# Mutations in an antibody Fv against HD_1515

The target was UPF0352 protein HD_1515 from Haemophilus ducreyi.

Target sequence: MAKQSKYQSKQFEQLSYDLITILEKHKAPVDLSIMALGNLVSNILLENIQTETQRMVLADTFSTALKNSLKAR

Starting Fv, numbered sequentially along each chain: VH: QVQLVQSGAEVKKPGASVKVSCKASGYTSTKYNINWMRQAPGQGLEWMGWISVYDGDTTYADKFQGRVTFTLDTSISTAYMELSRLRSDDTAVYYCARSPYDLGFLGFDYWGQGTLVTVSS VL: DVVMTQSPLSLPVTLGQPASISCRSSQSLGELNFFEALHWYLQKPGQSPQLLIYLIPNRASGVPDRFSGSGSGTDFTLKISRVEAEDVGVYYCMQNNYIPDTFGQGTKLEIK

Here is the predicted structure of the unmutated complex.
Amino acid sequence: MAKQSKYQSKQFEQLSYDLITILEKHKAPVDLSIMALGNLVSNILLENIQTETQRMVLADTFSTALKNSLKAR
Amino acid sequence: QVQLVQSGAEVKKPGASVKVSCKASGYTSTKYNINWMRQAPGQGLEWMGWISVYDGDTTYADKFQGRVTFTLDTSISTAYMELSRLRSDDTAVYYCARSPYDLGFLGFDYWGQGTLVTVSS
Amino acid sequence: DVVMTQSPLSLPVTLGQPASISCRSSQSLGELNFFEALHWYLQKPGQSPQLLIYLIPNRASGVPDRFSGSGSGTDFTLKISRVEAEDVGVYYCMQNNYIPDTFGQGTKLEIK
């Protein structure tokens, strides 16, 4: 009913909360957290995207999005 | 080569229904959603919703909720859009287009040729 | 619904000259979304729309590098560095960060 982002649903919010909770449960320092999340993104792309060309496009887009999120919005 | 081939033009009276087909070829259809758009004469594009070829799940734009139904016949790689209780302002070219199932944010890379539906009183 | 507003709606251009089309969204595409799912399509006369730019700034397969997309937040631009006769048609921006997916009104590019 509410007009929300496709990627800000209740499911997304719960998934995001669970991911944070897991990192906190393991008392994961920043470097471990970044390495684990980076490996997870890599594996998701390798498992679900057929061609290297498309994987590189998504990786570039991800990198750009990350950089933008680190700037003042 | 990827193709989406739609059924031919239709002329309908107000109050009737129309069912447009969209046959996919040249790719693994279960890895894609089929999106439906329409374009009234001289007007822009309007998204109507999509259907997942993987599991048949549907999403309809609120404007069309209750009047439109998307279905599949996976045995012939064909998606269908049925619009009921037609009005004259439903006169438009109707398009199907694919988007990747798991990557819905990538836009619509291949489109059908369009199907003109004319609703005349 | 997210309203996508294009300008200009009519764009007469001399062959070989640059062209620029603006697309503005009624709400930020990036504030609540990691990816800004902003795309550009060209509908040539008598044809179906074709994807030009997806998930800005990525060019679709086969699209010449004279086409480029840029922007963020609420403001997006499609540029054509040197307009050719084959570029004639109606250009649409589209967002699919929010349901329903929405298109701009279209910009008709013509050779004057």
């Amino acid at each position: 009913m509410a007009k929300q982002s496709k990627y800000q649903s209740k499911q997304f919010e719960q998934l995001s909360y669970d991911l944070i909770t897991i990192l906190e449960k393991h008392k994961a320092p920043v470097d471990l957290s970044i390495m684990a999340l980076g490996n997870l993104v890599s594996n998701i792309l390798l498992e679900n995207i057929q061609t290297e060309t498309q994987r590189m496009v998504l990786a570039d887009t991800f990198s750009t999005a990350l950089k933008n999120s680190l700037k003042a919005r | 080569q990827v193709q989406l081939v739609q059924s031919g033009a239709e002329v309908k009276k107000p109050g009737a229904s129309v069912k447009v087909s969209c046959k996919a070829s040249g790719y693994t259809s279960t890895k894609y959603n089929i999106n439906w758009m329409r374009q009234a004469p001289g007007q822009g594009l309007e998204w109507m919703g999509w259907i997942s070829v993987y599991d048949g799940d549907t999403t309809y734009a609120d404007k069309f909720q209750g009047r439109v139904t998307f279905t599949l016949d996976t045995s012939i790689s064909t998606a269908y859009m049925e619009l009921s209780r037609l009005r004259s302002d439903d006169t438009a070219v109707y398009y199907c287009a694919r988007s990747p199932y798991d990557l819905g944010f990538l836009g619509f890379d291949y489109w059908g040729q369009g199907t003109l539906v004319t609703v005349s009183s | 619904d997210v309203v996508m507003t294009q300008s200009p709606l009519s764009l007469p251009v001399t062959l070989g000259q640059p062209a620029s089309i603006s697309c503005r969204s009624s709400q930020s595409l990036g504030e609540l979304n990691f990816f800004e799912a902003l795309h550009w399509y060209l509908q040539k006369p008598g044809q179906s729309p074709q994807l030009l730019i997806y998930l800005i700034p990525n060019r679709a397969s086969g699209v010449p590098d004279r086409f480029s997309g840029s922007g963020s937040g609420t403001d997006f631009t499609l540029k054509i560095s040197r307009v050719e006769a084959e570029d004639v048609g109606v250009y649409y921006c589209m967002q699919n960060n929010y349901i329903p997916d929405t298109f701009g009104q279209g910009t008709k590019l013509e050779i004057k």

All structures were predicted, and each effect came from comparing modelled interfaces rather than from measurement.

1. Heavy L103F + light L32E + light N33Y + light Y98F was predicted to impair binding relative to the starting design, which remained the parent. In that parent, heavy Leu103 lay against target Ile49 and Leu58, while light Leu32, Asn33 and Tyr98 between them held target Gln4, Ser5 and Gln8. The mutant could not be placed reliably, so its contacts offered no explanation.

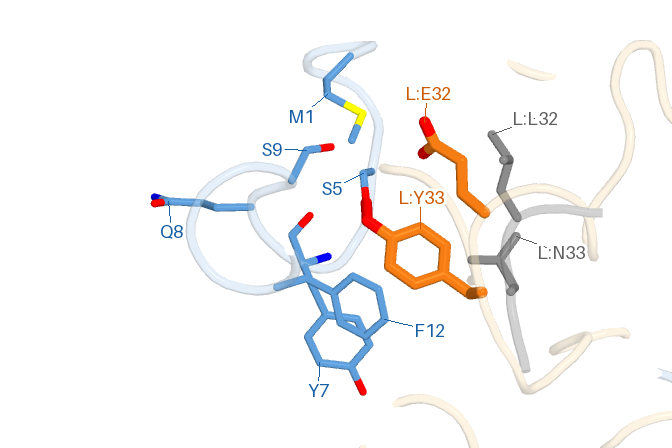
Light N33Y and L32E are shown with target Met1, Ser5, Tyr7, Gln8 and Phe12, with old side chains gray, new ones orange and target residues blue. Throughout, dashed lines are the polar contacts of just the one model drawn; some don't hold up in repeat predictions, and the text doesn't count them.

2. With heavy L103F + light L32Q + light N33Y, predicted affinity decreased. The parent's light Asn33 hydrogen-bonded to target Ser5, and light Leu32 met target Gln8 through packing and a backbone hydrogen bond. The new pose was again uncertain, but avoiding a charge at light 32 and keeping light Tyr98 had not rescued the combination.

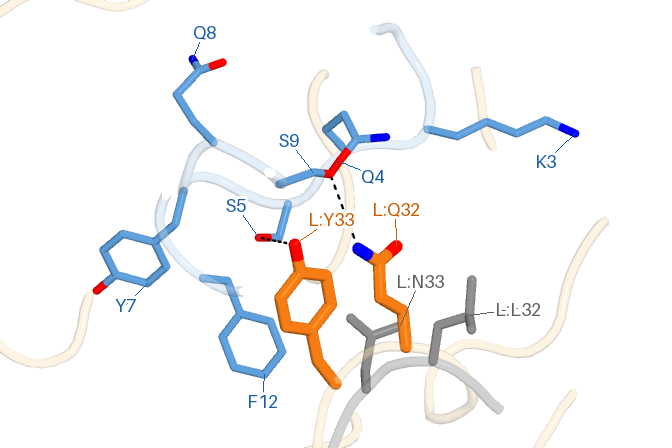
Light N33Y and L32Q appear with target Ser5, Tyr7, Gln8 and Phe12.

3. Light N96D was predicted to be tolerated, but brought no gain and was not kept. Light Asn96 had bonded to target Lys6 through its backbone, which may explain why a similarly sized side chain made little difference. No dependable pose showed whether the aspartate reached the lysine.

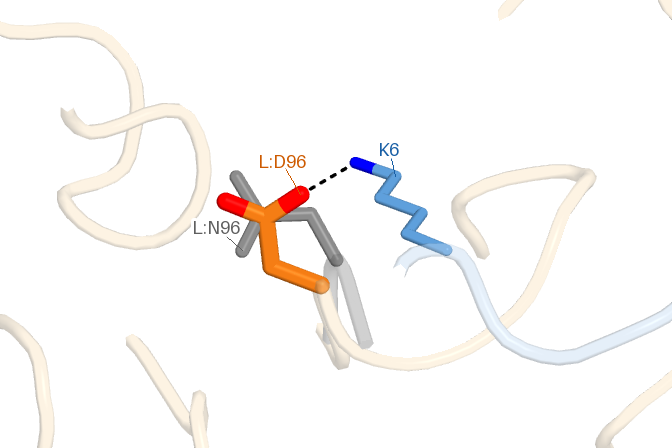
Light N96D is shown with target Lys6.

4. Light A37E + light Y98F + light I99L + light D101F slightly increased predicted affinity, and this mutant became the parent. The salt bridge to target Lys6 moved from light Asp101 to light Glu37, which also hydrogen-bonded to target Tyr7; the former alanine had made no lasting contact. Light Phe101 now lay against that lysine, plausibly covering its hydrocarbon stem while the glutamate met its charge. Light Phe98 kept the packing on target Gln4 and Ser5, whereas light Leu99 let go of target Lys6. Heavy Leu103 lost target Leu58, and heavy Phe105 lost target Tyr7. No single mutation could be credited.

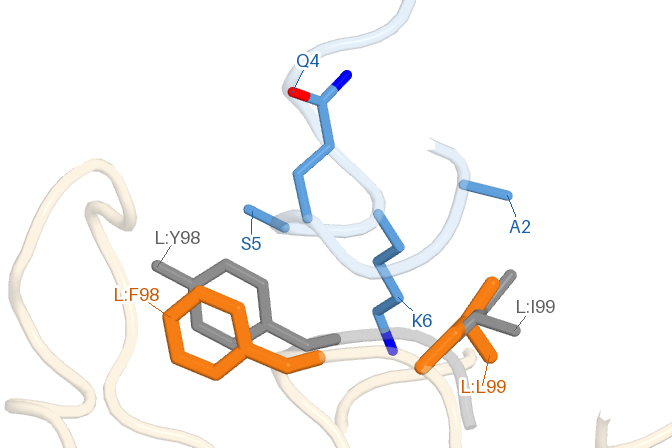
Light Y98F and I99L appear with target Ala2, Gln4, Ser5 and Lys6.

5. The reversion light L99I left predicted affinity about the same, and the parent stood. Leucine had only grazed target Ala2 and Gln4, while isoleucine packed against target Lys6 and made a main-chain hydrogen bond with Gln4. Light Asp1 gained a salt bridge to target Lys3, but heavy Phe105 left target Leu58. Either branched residue seemed acceptable here.

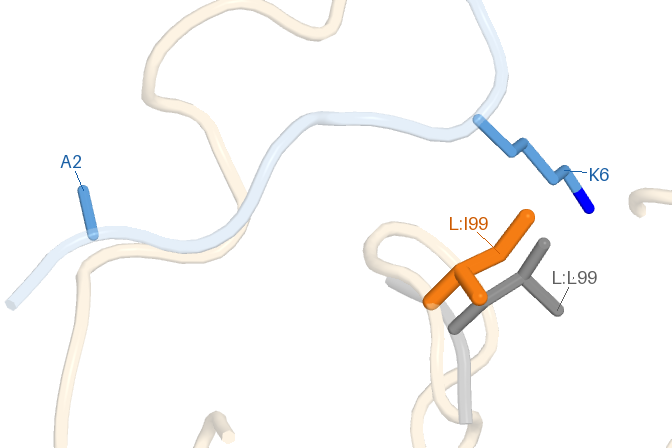
Light L99I is shown with target Ala2 and Lys6.

6. Heavy G104D + light N33Y + light L99I was predicted to be damaging. Heavy Asp104 formed a salt bridge with target Lys6, which glycine had scarcely reached. Light Tyr33 kept the hydrogen bond to target Ser5 and added packing against Ser5, Tyr7 and Phe12, and light Ile99 behaved as before. However, contacts with the helical target residues Val57, Leu58 and Ala65 were lost. A closer grip on the target's N-terminal segment may have come at the expense of the helical surface.

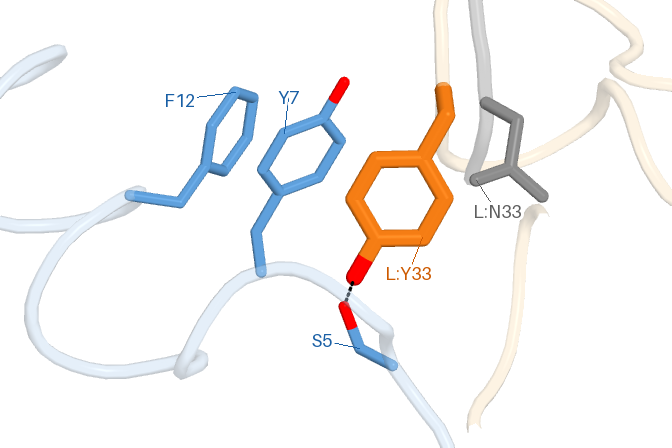
Light N33Y appears with target Ser5, Tyr7 and Phe12.

7. Predicted affinity decreased with light F34L + light N58V + light N97Y. Light Phe34 had covered a hydrophobic patch of target Phe62, Ala65 and Leu66. Light Asn58 had hydrogen-bonded to target Thr61, and light Asn97 to the main chain of target Lys6. Leucine offers less surface and valine has no polar group, but without a trustworthy pose these remained possible reasons only.

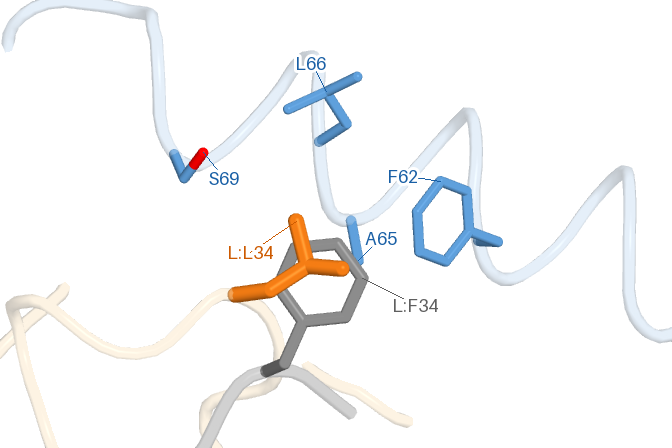
Light F34L is shown with target Phe62, Ala65, Leu66 and Ser69.

8. Heavy D57G + heavy G104S + light P57K was predicted to improve binding and was carried forward as the parent. Heavy Ser104 hydrogen-bonded to target Lys6 through both backbone and side chain. Light Lys57 formed a salt bridge with target Asp60, where proline had made no stable contact, although light Asn58 lost its hydrogen bond to target Thr61. Heavy position 57 had no consistent partner before or after. The new polar pairings were plausible contributors, but neither was tested alone.

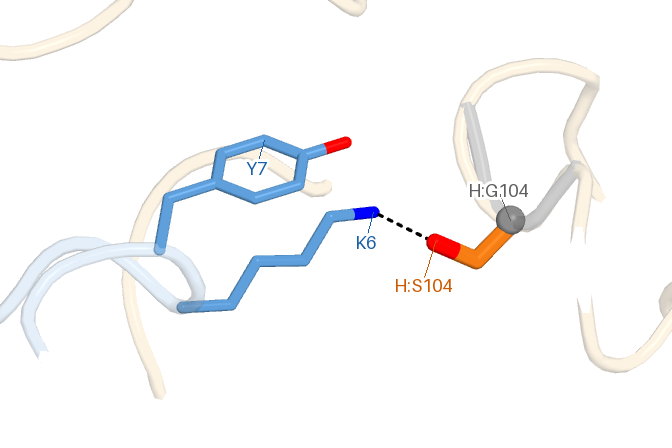
Heavy G104S appears with target Lys6 and Tyr7.

9. For heavy L103F + heavy S104L + light K57H + light N96W, the prediction was impaired binding. Heavy Leu104 could only rest against target Lys6 where serine had hydrogen-bonded, and light His57 hardly reached target Asp60. Heavy Phe103 added contact with target Asn48, and light Trp96 preserved the backbone bond to target Lys6. The extra bulk apparently did not make up for the missing polar interactions.

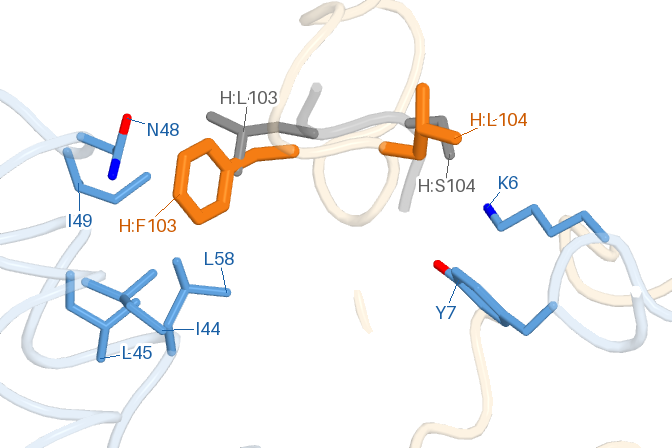
Heavy L103F and S104L are shown with target Lys6, Tyr7, Asn48, Ile49 and Leu58.

10. Light L32G decreased predicted affinity. In this parent, the leucine only brushed target Ser5 and Gln8, and glycine made no persistent contact. Yet light Phe35, Glu37 and Phe98 lost packing against target Ala65, Tyr7 and Ser5, respectively, and new contacts with target Met1 and Ala2 did not compensate. The leucine may have helped to shape CDR-L1.

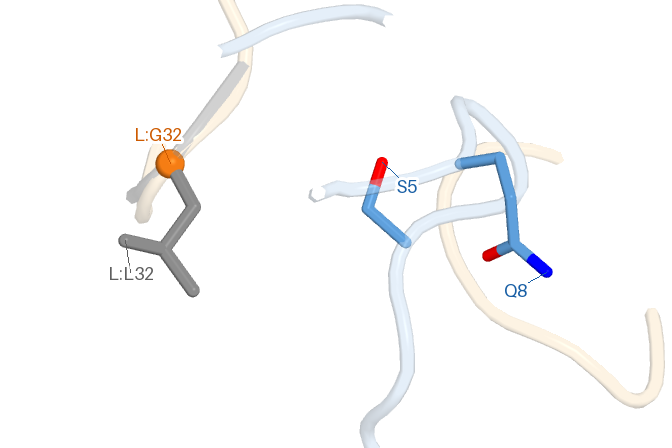
Light L32G appears with target Ser5 and Gln8.

11. Heavy Y54E + heavy F108L + light L32Q + light E37T was predicted to be damaging. Neither heavy position engaged the target steadily, and light Gln32 stayed marginal. Short, uncharged light Thr37 lost the glutamate's salt bridge to target Lys6 and its hold on target Tyr7. That was a likely cause, although the other mutations could have acted indirectly.

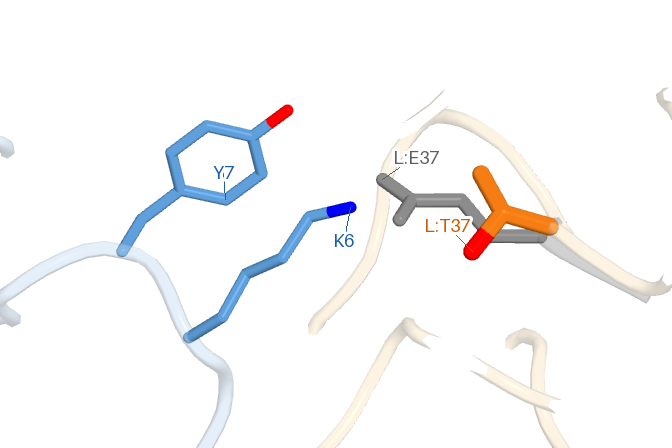
Light E37T is shown with target Lys6 and Tyr7.

12. With light E37L + light L55F + light F98N, predicted affinity decreased sharply. The mutations removed the charge paired with target Lys6 and the ring lying along target Lys3, Gln4 and Ser5, and enlarged a residue that had skimmed target Leu58 and Thr61. No reliable binding arrangement emerged, so the loss could not be apportioned.

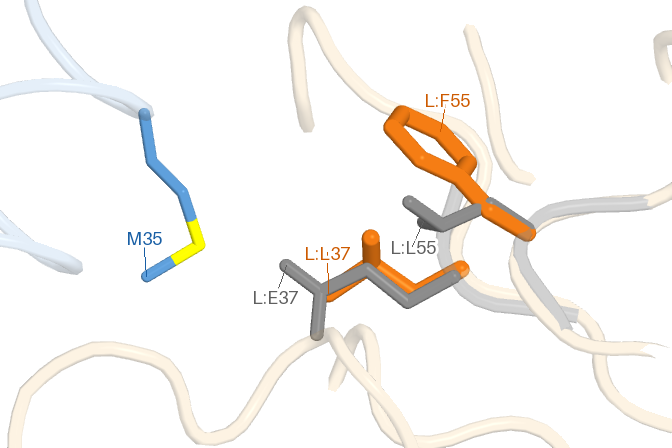
Light E37L and L55F appear with target Met35, with the old binder laid onto the new pose.

13. Heavy F105E + light L32S + light F98S was predicted to impair binding severely. Heavy Phe105 had rested on target Leu58, a poor partner for a carboxylate, and the two serines removed hydrophobic bulk beside the target's N-terminal segment. Lost packing was a reasonable guess, though the mutant's pose was too uncertain to confirm it.

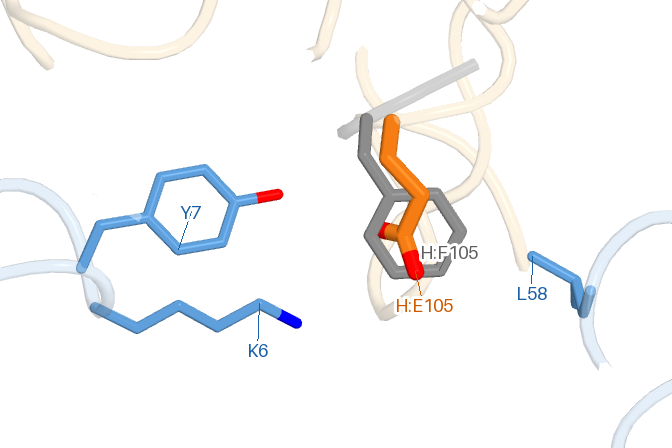
Heavy F105E is shown with target Lys6, Tyr7 and Leu58.

14. Light L32H decreased predicted affinity. Histidine packed against target Gln8 more fully than leucine had, but heavy Ser104 lost its backbone bond to target Lys6, and light Phe35 lost target Ala65. As with glycine, this suggested that the position mattered through its effect on other binder residues.

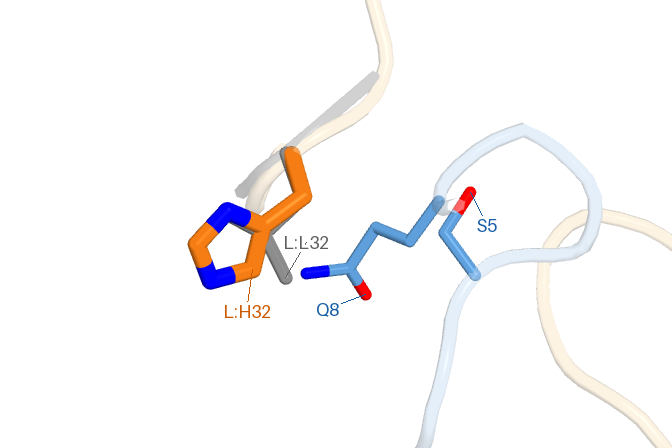
Light L32H appears with target Ser5 and Gln8.

15. Heavy L106F was predicted to be advantageous and was kept. Leucine had reached only target Gln54, whereas the larger ring also covered target Ile49 and Leu58, probably filling this largely hydrophobic surface better. Heavy Tyr101 gained packing against target Ile49 and Gln50 and a hydrogen bond to the latter's backbone. The predicted gain came despite some losses, including the contact of heavy Leu103 with target Ile49 and the backbone bond of heavy Ser104 to target Lys6.

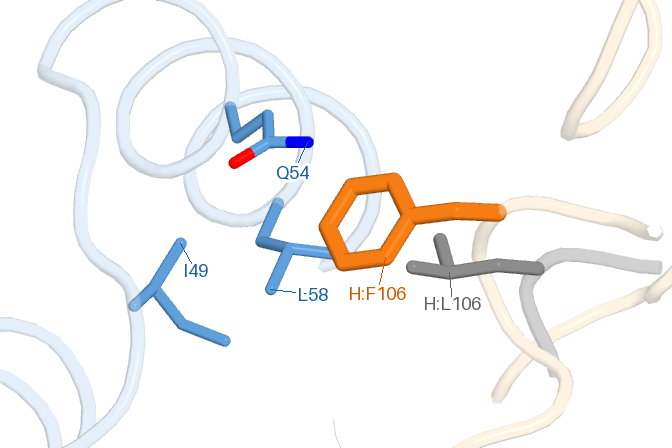
Heavy L106F is shown with target Ile49, Gln54 and Leu58.

Mutant 15 was the best design overall, carrying heavy D57G + G104S + L106F and light A37E + P57K + Y98F + I99L + D101F. Its predicted affinity was far above that of the start, with moderate confidence in the modelled interface.

Final sequence: VH: QVQLVQSGAEVKKPGASVKVSCKASGYTSTKYNINWMRQAPGQGLEWMGWISVYDGGTTYADKFQGRVTFTLDTSISTAYMELSRLRSDDTAVYYCARSPYDLSFFGFDYWGQGTLVTVSS VL: DVVMTQSPLSLPVTLGQPASISCRSSQSLGELNFFEELHWYLQKPGQSPQLLIYLIKNRASGVPDRFSGSGSGTDFTLKISRVEAEDVGVYYCMQNNFLPFTFGQGTKLEIK

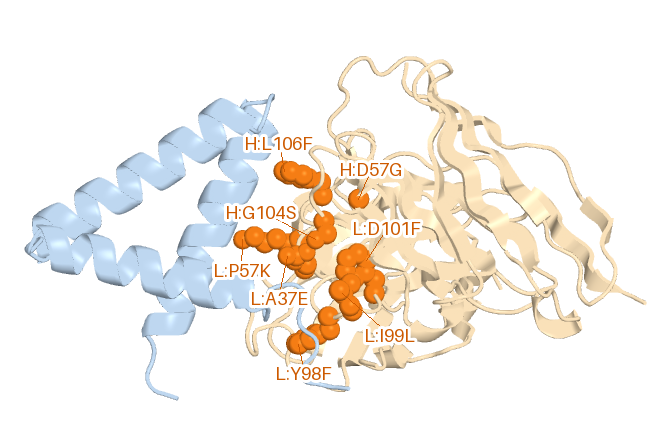
The whole final complex is shown with the target pale blue, the binder pale orange and side chains that differ from the start as orange spheres.

The predictions favored aromatic side chains on the target's hydrophobic surfaces: heavy Phe105 and Phe106 around target Ile49 and Leu58, and light Phe34 and Phe35 around target Phe62. Only heavy Phe106 had its benefit isolated. Favored combinations surrounded target Lys6 with an acid at light 37, a small hydrogen-bonding residue at heavy 104, a ring at light 101 and backbone bonds from light 96 and 97. They also paired light Lys57 with target Asp60 and kept an aromatic residue at light 98, while light 99 accepted leucine or isoleucine.

The predictions disfavored replacing light Leu32, despite its modest contacts. They also went against combinations that removed light Glu37 or the interface aromatics, or that included light N33Y or heavy L103F. Extra contacts with the target's first few residues did not by themselves signal better predicted binding.